Mutating a minibinder against rubrerythrin

The target was a bacterial rubrerythrin, from a family of non-heme iron proteins associated with defense against oxidative stress. The site comprised a proline-containing loop, the helix and loop that followed it, and part of a neighboring helix.

Target sequence: MSEKVDVQAALRDAIQTEKDAMDYYLYASEKMNDDKARDAFALLAREERQHAKMFYKVYKGGDLPPFDEYMQLPPKTDSSWWTALQEALLGDFDERKALELALDQEEALEKELREMAAKIDDAEICAIYEANANSTHHHAEVIEDEYKAMLGMSS

Starting binder, 68 residues: SVAEFQYIVNLLMFFVELMKMAKEKGNEDEKAEFEKIRAALRKALKAGDIKEMRKAEKRMIELYKKLQ

Backbone model:
């Protein structure tokens, strides 16, 4: 037993967090009127699905259904990603607001992934956390570019 | 639970559709009722109060019928 980290528990949490992010992007994209923002969110949903899959492949707990079935479960409505989705949808829905909330969530996720990577001794699992953290960093850049484009700032 | 999560998701998606209808078709009174529903639903969701969510849902259904 690790003195600092239960790696299998961490992997299980990472799988769920990446699913939460995927669900955010899927549901938010369905309500967008702007084609570029919608397509960006659809792409990000696919990438979060891949992140979940990377963690799932090294998870050994045996308590999750097959990956495709797990990813089709309804969103968990008590996560920070769900709170962000609620905030986006309960207000007057605005692609800009959805991008702002997503950016906050991506920055928090990247930090969490890098902090966990620093605690993990297994080199292969650590590398998976770092790869997903790097991808999460690029998500924030994509969101910032879409946000600026929407406001006319990056043209 | 999975069933509770599914209910909340469905409720929120219905709310978004109702919002679109109220903005497009609602008269002054219907838009005012929509805003009261928004406030009630926001409070119920924050509290995790299923009974209040169901009360808001009933108001949503009534407004939906008026907007048909």
């Amino acid at each position: 037993m690790s003195e600092k980290v239960d790696v299998q528990a961490a992997l299980r949490d990472a799988i769920q967090t990446e699913k939460d992010a995927m669900d955010y992007y899927l549901y938010a994209s369905e309500k967008m009127n702007d084609d570029k923002a919608r397509d960006a969110f659809a792409l990000l949903a696919r990438e979060e699905r891949q992140h979940a899959k990377m963690f799932y492949k090294v998870y050994k707990g045996g308590d999750l259904p097959p990956f495709d079935e797990y990813m089709q479960l309804p969103p968990k409505t008590d996560s920070s990603w769900w709170t962000a989705l609620q905030e986006a949808l309960l207000g007057d829905f605005d692609e800009r607001k959805a991008l702002e909330l997503a950016l906050d969530q991506e920055e928090a996720l990247e930090k969490e992934l890098r902090e966990m990577a620093a605690k993990i001794d297994d080199a292969e699992i650590c590398a998976i956390y770092e790869a997903n953290a790097n991808s999460t960093h690029h998500h924030a850049e994509v969101i910032e570019d879409e946000y600026k484009a929407m406001l006319g700032m990056s043209s | 639970s999975v069933a509770e999560f599914q209910y909340i998701v469905n409720l929120l998606m219905f709310f978004v559709e109702l919002m679109k209808m109220a903005k497009e078709k609602g008269n002054e009174d219907e838009k005012a009722e929509f805003e009261k529903i928004r406030a009630a639903l926001r409070k119920a969701l924050k509290a995790g109060d299923i009974k209040e969510m169901r009360k808001a849902e009933k108001r949503m259904i009534e407004l939906y019928k008026k907007l048909q």

The binder's first helix ran from the target's Pro74 and Thr77, past Tyr27 and Trp82, to Lys31 and Leu89. Its second helix met the target around Leu90. All structures and binding effects described here were predicted, and none was measured.

The first variant was Glu17→Arg/Arg38→Lys. Glu17, on the binder's first helix, had no steady partner, while Arg38, on the second, hydrogen-bonded to the backbone of target Leu90 and Gly91 and formed a salt bridge with Asp92. With these mutations, engagement was predicted to be greatly impaired relative to the start. The binder could not be placed reliably. Lysine offers fewer hydrogen-bonding options than arginine, and position 17 had reversed its charge, so either change might have been responsible.

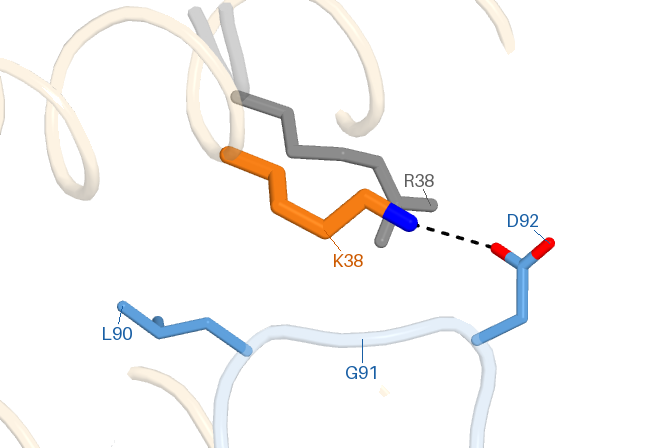
Arg38→Lys beside target Leu90, Gly91 and Asp92, with the old side chain gray, the new one orange and target residues blue. Throughout, dashed lines are the polar contacts of just the one model drawn; the text goes by what most predictions agree on, which may be fewer bonds.

Met19→Leu changed a first-helix residue that grazed target Leu89, Gly91, Asp92 and Phe93. Judged against the starting design, it was predicted to diminish binding. Leucine no longer reached Leu89, and target Gln86 traded its contact with binder Leu12 for one with Leu45. The shorter, branched side chain may have suited this loop less well.

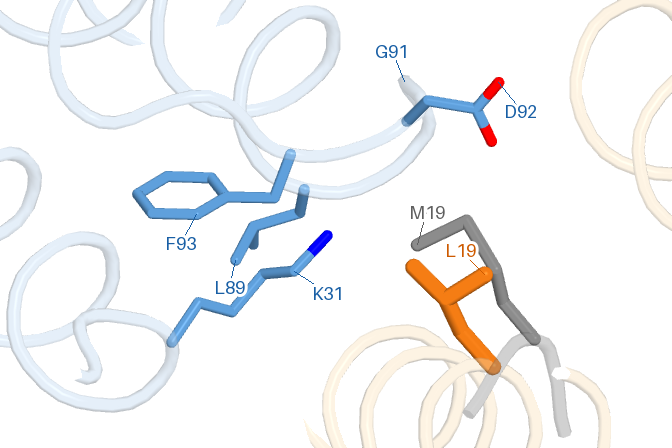
Met19→Leu with target Lys31, Leu89, Gly91, Asp92 and Phe93.

Glu17→Asp/Arg42→Asn shortened the unpartnered glutamate and replaced a second-helix arginine that rested on target Leu90. This was likely a better binder than the start, and it became the best design so far. Asp17 formed a salt bridge with target Lys31, and Asn42 stayed against Leu90. Binder Met13 also gained contact with target Glu30 and Lys31, as did binder Met19 with Asp92. The new charge pair was a plausible cause, although this variant alone could not separate the mutations.

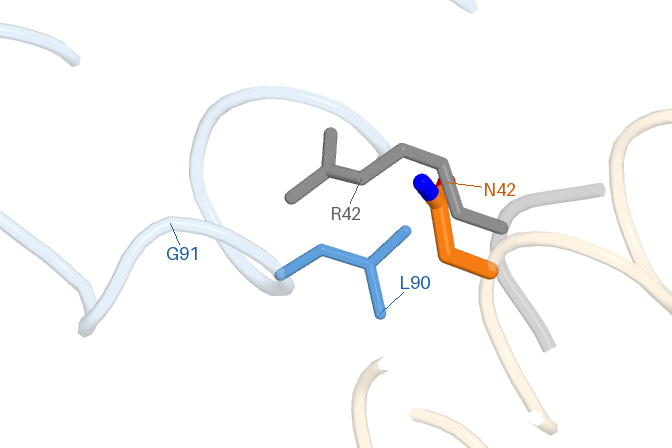
Arg42→Asn beside target Leu90 and Gly91.

Asn42→Ile put a hydrophobic side chain where asparagine touched target Leu90. Against the best design so far, the prediction came out worse. Isoleucine kept that contact, but binder Leu45 lost target Gln86, suggesting that the branched residue had disturbed nearby packing.

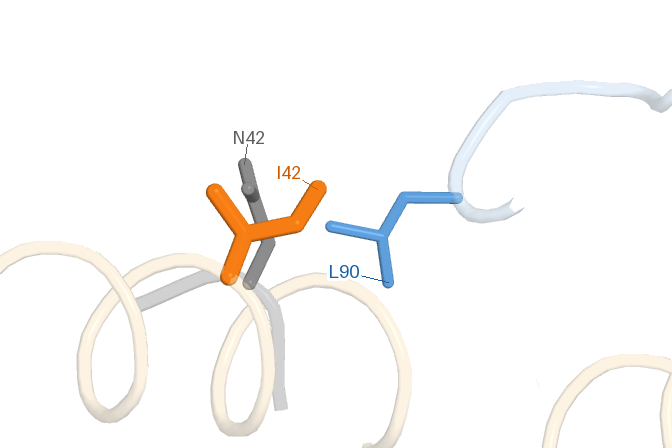
Asn42→Ile next to target Leu90.

Gln6→Tyr altered a residue early in the first helix that lay against target Pro74. With tyrosine there, engagement was expected to be impaired. Aromatic rings often stack well on proline, and Tyr6 did touch Pro74, so the contacts left this result unexplained.

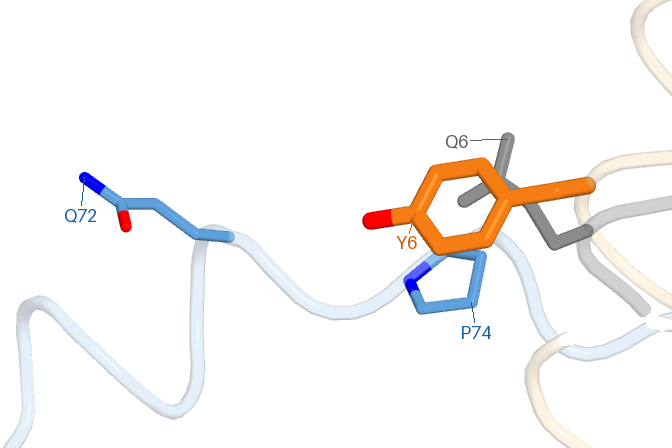
Gln6→Tyr with target Gln72 and Pro74.

Next came Leu12→Met/Met19→Arg. Binder Leu12 sat among target Trp82, Gln86, Leu89 and Leu90, while Met19 leaned on target Asp92 and Phe93. Compared with the best design so far, the pair left predicted binding about the same and was not kept. Met12 retained the leucine's partners, and Arg19 hydrogen-bonded to the backbone of target Leu89 and Gly91. However, binder Ile8 lost target Trp82, and binder Met13 lost Glu30 and Lys31, so gains and losses may have cancelled.

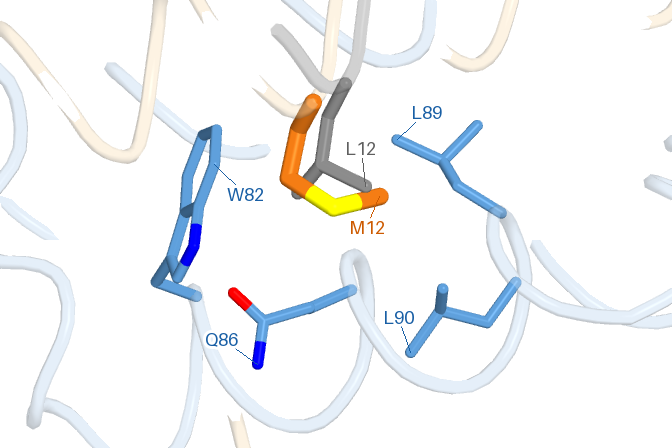
Leu12→Met among target Trp82, Gln86, Leu89 and Leu90.

Arg38→Leu replaced the side chain that bonded to the backbone of target Leu90 and paired with Asp92. The result was likely a far poorer binder than the best design so far, with no dependable bound arrangement. Leucine's side chain has neither a charge nor a hydrogen-bond donor, which suggested that this end of the interface needed a polar anchor.

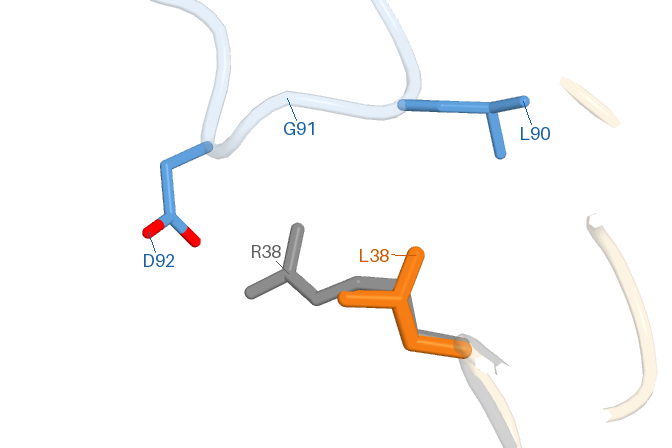
Arg38→Leu, laid onto the earlier design's pose, near target Leu90, Gly91 and Asp92.

Asn42→Arg restored the original residue where asparagine met target Leu90. The computed comparison came out better, making this the best design so far. Arginine touched the same leucine, so the contacts offered no clear reason, though its long, positively charged side chain may have suited the acidic surroundings. Only Glu17→Asp now distinguished the design from the start, which pointed to Asp17 as the source of the earlier gain.

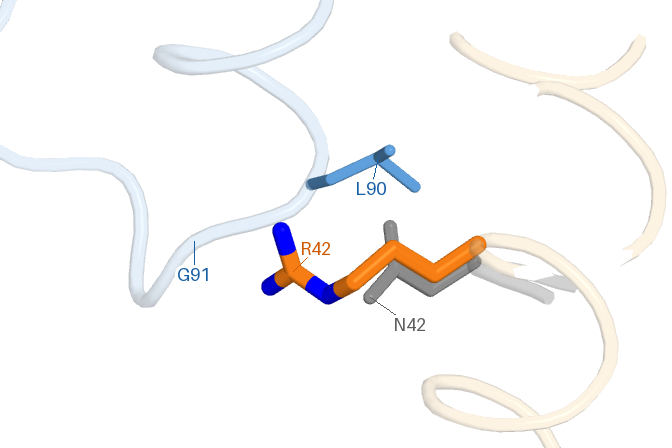
Asn42→Arg beside target Leu90 and Gly91.

Val9→Leu/Asp17→Met changed the first-helix valine nestled among target Tyr27, Pro75 and Trp82, along with the aspartate paired with target Lys31. With both in place, engagement was predicted to be severely impaired. No trustworthy pose emerged. Methionine could not keep the salt bridge, and leucine may have crowded the valine's niche, but their shares of the damage were unknown.

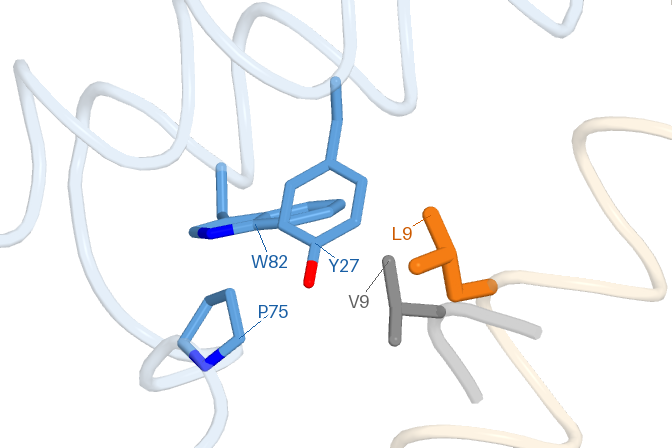
Val9→Leu among target Tyr27, Pro75 and Trp82.

Phe5→Asp/Val9→Trp replaced that same valine and a first-helix phenylalanine lying along the target loop from Pro74 to Thr77. Judged against the best design so far, the pair sharply diminished modelled binding. Asp5 hydrogen-bonded to target Thr77, and Trp9 added target Leu85 and Leu89 to the valine's partners. Yet binder Met13 lost target Tyr27, Glu30 and Lys31. The bulky tryptophan might have propped the helix away, although this variant did not isolate it.

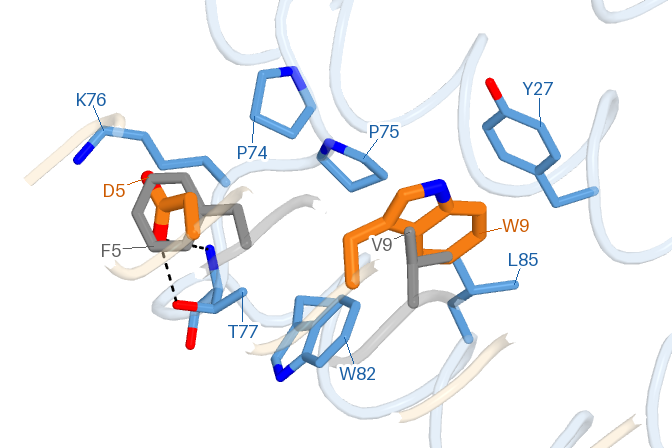
Phe5→Asp/Val9→Trp with target Tyr27, Pro74 through Thr77, Trp82 and Leu85.

Val16→Ile added one carbon to a first-helix residue touching target Lys31 and Leu89. It likely made a much poorer binder than the best design so far, and the complex could not be modelled with confidence. So large an effect from so small an addition suggested a space with little room to spare.

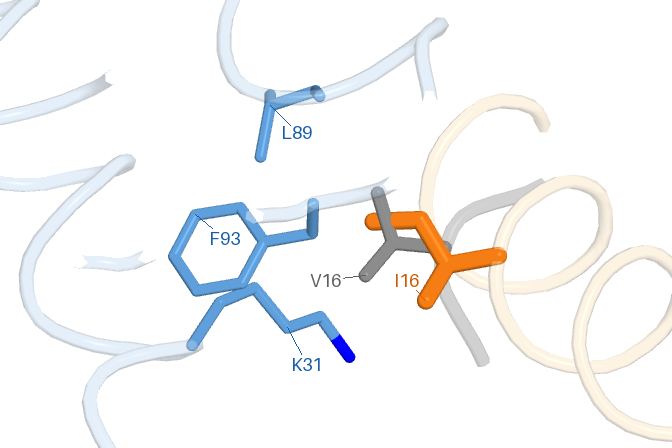
Val16→Ile near target Lys31, Leu89 and Phe93.

Arg42→Asp reversed the charge of the residue resting on target Leu90. Set against the best design so far, it was computed to be worse. The leucine contact survived, so charge was a possible explanation: this stretch of the target carried Glu87 and Asp92, which could have repelled another acid.

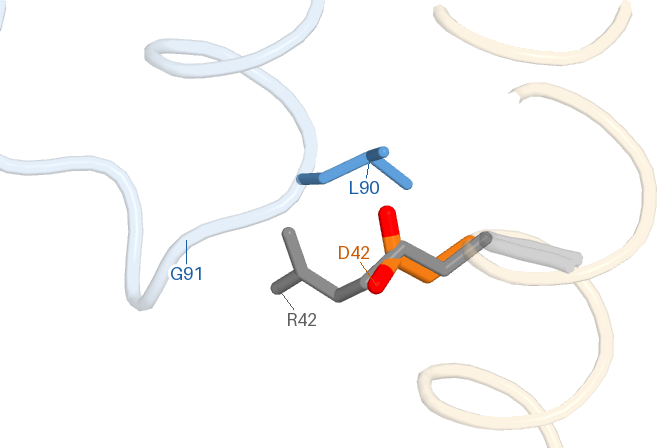
Arg42→Asp beside target Leu90 and Gly91.

Phe5→Leu/Leu41→Lys changed the ring lying along target Pro74 to Thr77 and a second-helix leucine that helped cover target Leu90. Once the binder took on both, its engagement was expected to be greatly impaired. Its position on the target became uncertain. A charge in the hydrophobic cover of Leu90 could have been costly, though the change at position 5 might also have contributed.

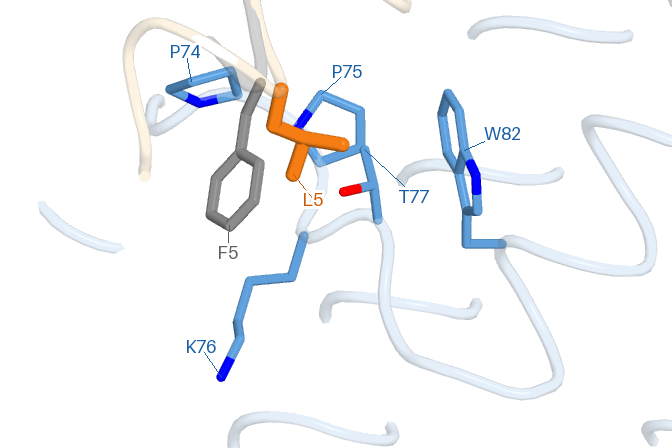
Phe5→Leu, laid onto the earlier design's pose, with target Pro74 through Thr77 and Trp82.

Val9→Phe placed an aromatic ring where valine met target Tyr27, Pro75 and Trp82. Relative to the best design so far, predicted binding was much diminished. Phe9 touched target Tyr27 and Glu30 but neither Pro75 nor Trp82. Binder Phe5 shifted from target Lys76 and Thr77 toward Tyr27 and Trp82, and binder Gln6 lost Pro74. The ring apparently did not fit, consistent with both earlier variants that had enlarged position 9.

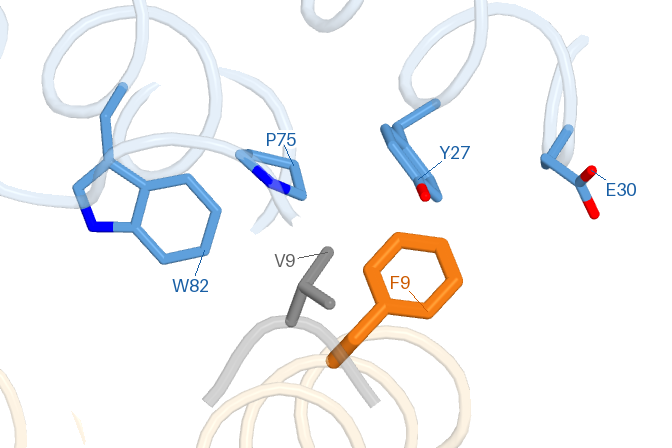
Val9→Phe with target Tyr27, Glu30, Pro75 and Trp82.

Leu12→Glu/Met19→Ile altered the leucine surrounded by target Trp82, Gln86, Leu89 and Leu90, and the methionine beside target Asp92 and Phe93. This was likely a far weaker binder than the best design so far, and it had no reliable placement. Burying a carboxylate among mostly hydrophobic residues was a probable cost, but isoleucine's part could not be separated.

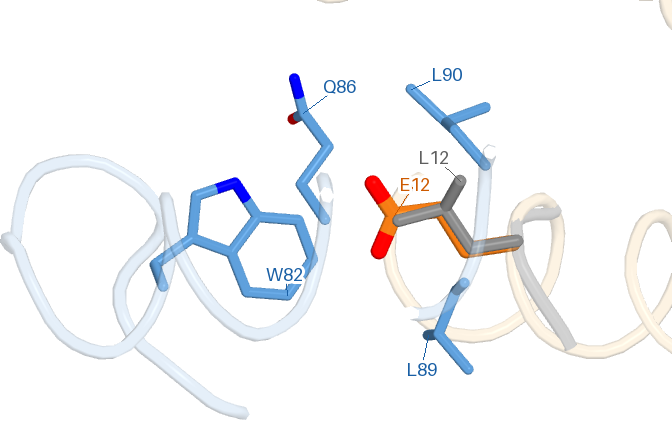
Leu12→Glu, laid onto the earlier design's pose, among target Trp82, Gln86, Leu89 and Leu90.

Asp17→Glu/Met19→Pro lengthened the acid paired with target Lys31 and again replaced the methionine by target Asp92 and Phe93. The prediction came out far worse than for the best design so far, without a credible bound structure. Proline lacks the backbone hydrogen that a helix relies on and may have distorted this one, while glutamate had already lacked a steady partner in the starting design.

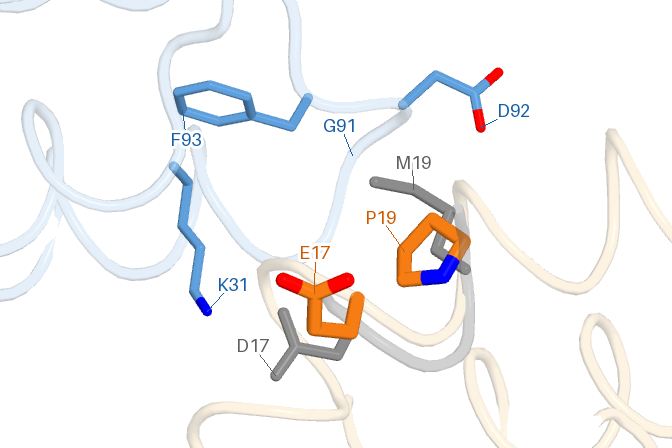
Asp17→Glu/Met19→Pro with target Lys31, Gly91, Asp92 and Phe93.

Phe5→Asp, this time alone, replaced the ring along target Pro74 to Thr77. With this mutation, engagement was predicted to be enhanced, and the variant became the best design so far. Aspartate kept those loop contacts and hydrogen-bonded to both the backbone and side chain of Thr77. Binder Arg42 also gained a hydrogen bond to the backbone of target Leu90. These bonds apparently outweighed some lost packing on target Glu30, Trp82 and Phe93. The result also implicated tryptophan in the poor showing of Phe5→Asp/Val9→Trp, where a useful mutation had been masked by its companion.

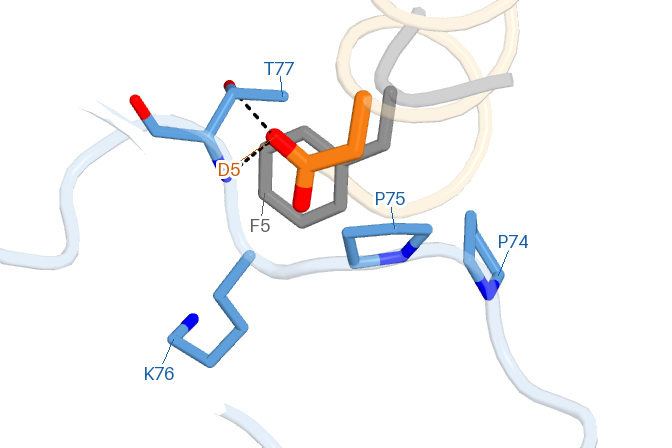
Phe5→Asp along target Pro74, Pro75, Lys76 and Thr77.

Ile8→Lys/Met19→Lys changed a first-helix isoleucine touching target Thr77 and the methionine, which by now only brushed target Leu89, Gly91, Asp92 and Phe93. Judged against the best design so far, the pair improved predicted binding and was carried forward. Lys8 stayed on Thr77, and Lys19 hydrogen-bonded to the backbone of Leu89 and Gly91, while binder Arg38 gave up its bonds to target Gly91 and Asp92. Lys19 may have taken over part of the anchoring, but Arg19 had made similar bonds without a net gain, and neither lysine was tested alone.

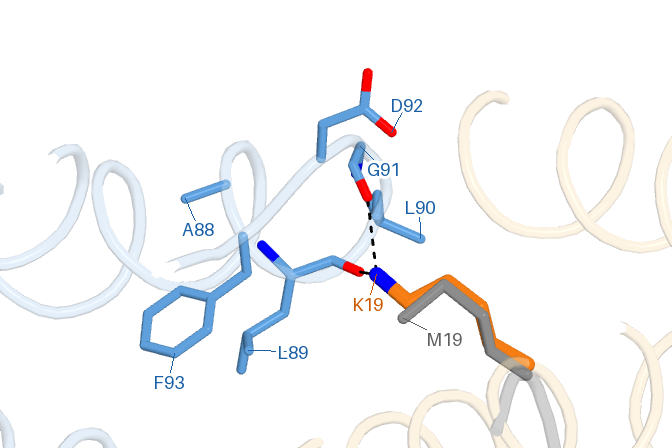
Met19→Lys beside the target stretch from Ala88 to Phe93.

Asp5→Thr/Leu12→Glu replaced the aspartate bonded to target Thr77 and the leucine among target Trp82, Gln86, Leu89 and Leu90. Against the best design so far, the computed outcome was far worse. Thr5 touched only target Pro74, and binder Lys8 also lost Thr77. Glu12 hydrogen-bonded to target Trp82 and Gln86 but left both leucines. The new bonds probably could not repay the combined loss of hydrophobic packing and loop bonds.

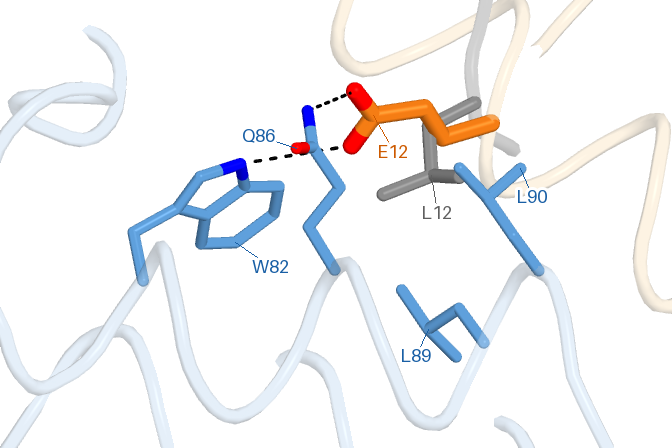
Leu12→Glu with target Trp82, Gln86, Leu89 and Leu90.

The best design overall carried Phe5→Asp/Ile8→Lys/Glu17→Asp/Met19→Lys. It was predicted to bind far better than the start, with a confidently modelled interface.

Final binder: SVAEDQYKVNLLMFFVDLKKMAKEKGNEDEKAEFEKIRAALRKALKAGDIKEMRKAEKRMIELYKKLQ

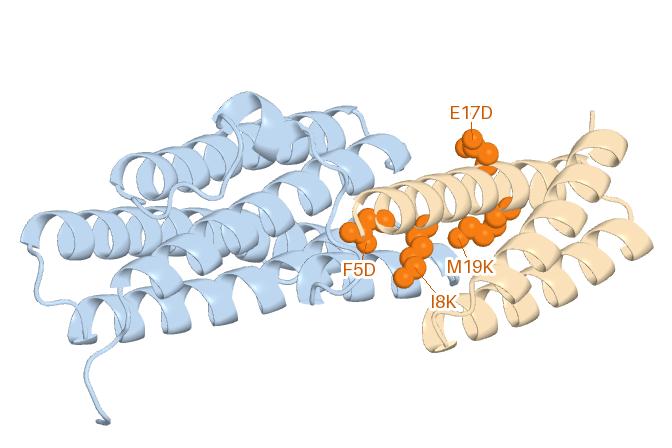
The final complex, with the target pale blue, the binder pale orange and side chains that differ from the start as orange spheres.

Overall, the predictions favored a closely fitted hydrophobic center. Binder Val9 sat among target Tyr27, Pro75 and Trp82, binder Leu12 met target Trp82, Leu89 and Leu90, and binder Val16 lay against target Lys31 and Leu89. The binder's Phe15, Leu41 and Leu45 completed the cover over target Leu90. Enlarging either valine was strongly disfavored, as were variants with a charge at position 12 or 41 or proline at 19, though those were tested only alongside other mutations.

Around that center, the predictions favored polar side chains matched to particular partners. Aspartate at binder position 5 suited target Thr77. Aspartate was also preferred at 17, although its salt bridge to target Lys31 was not among the final contacts. Binder Arg38 held the backbone of target Leu90, and binder Arg42 rested on that leucine and finally paired with target Glu87. Lysines at binder positions 8 and 19 were favored together, the latter bonding to the backbone of target Leu89 and Gly91. Making this rim more hydrophobic, with tyrosine at 6, leucine at 38 or isoleucine at 42, weakened predicted binding each time.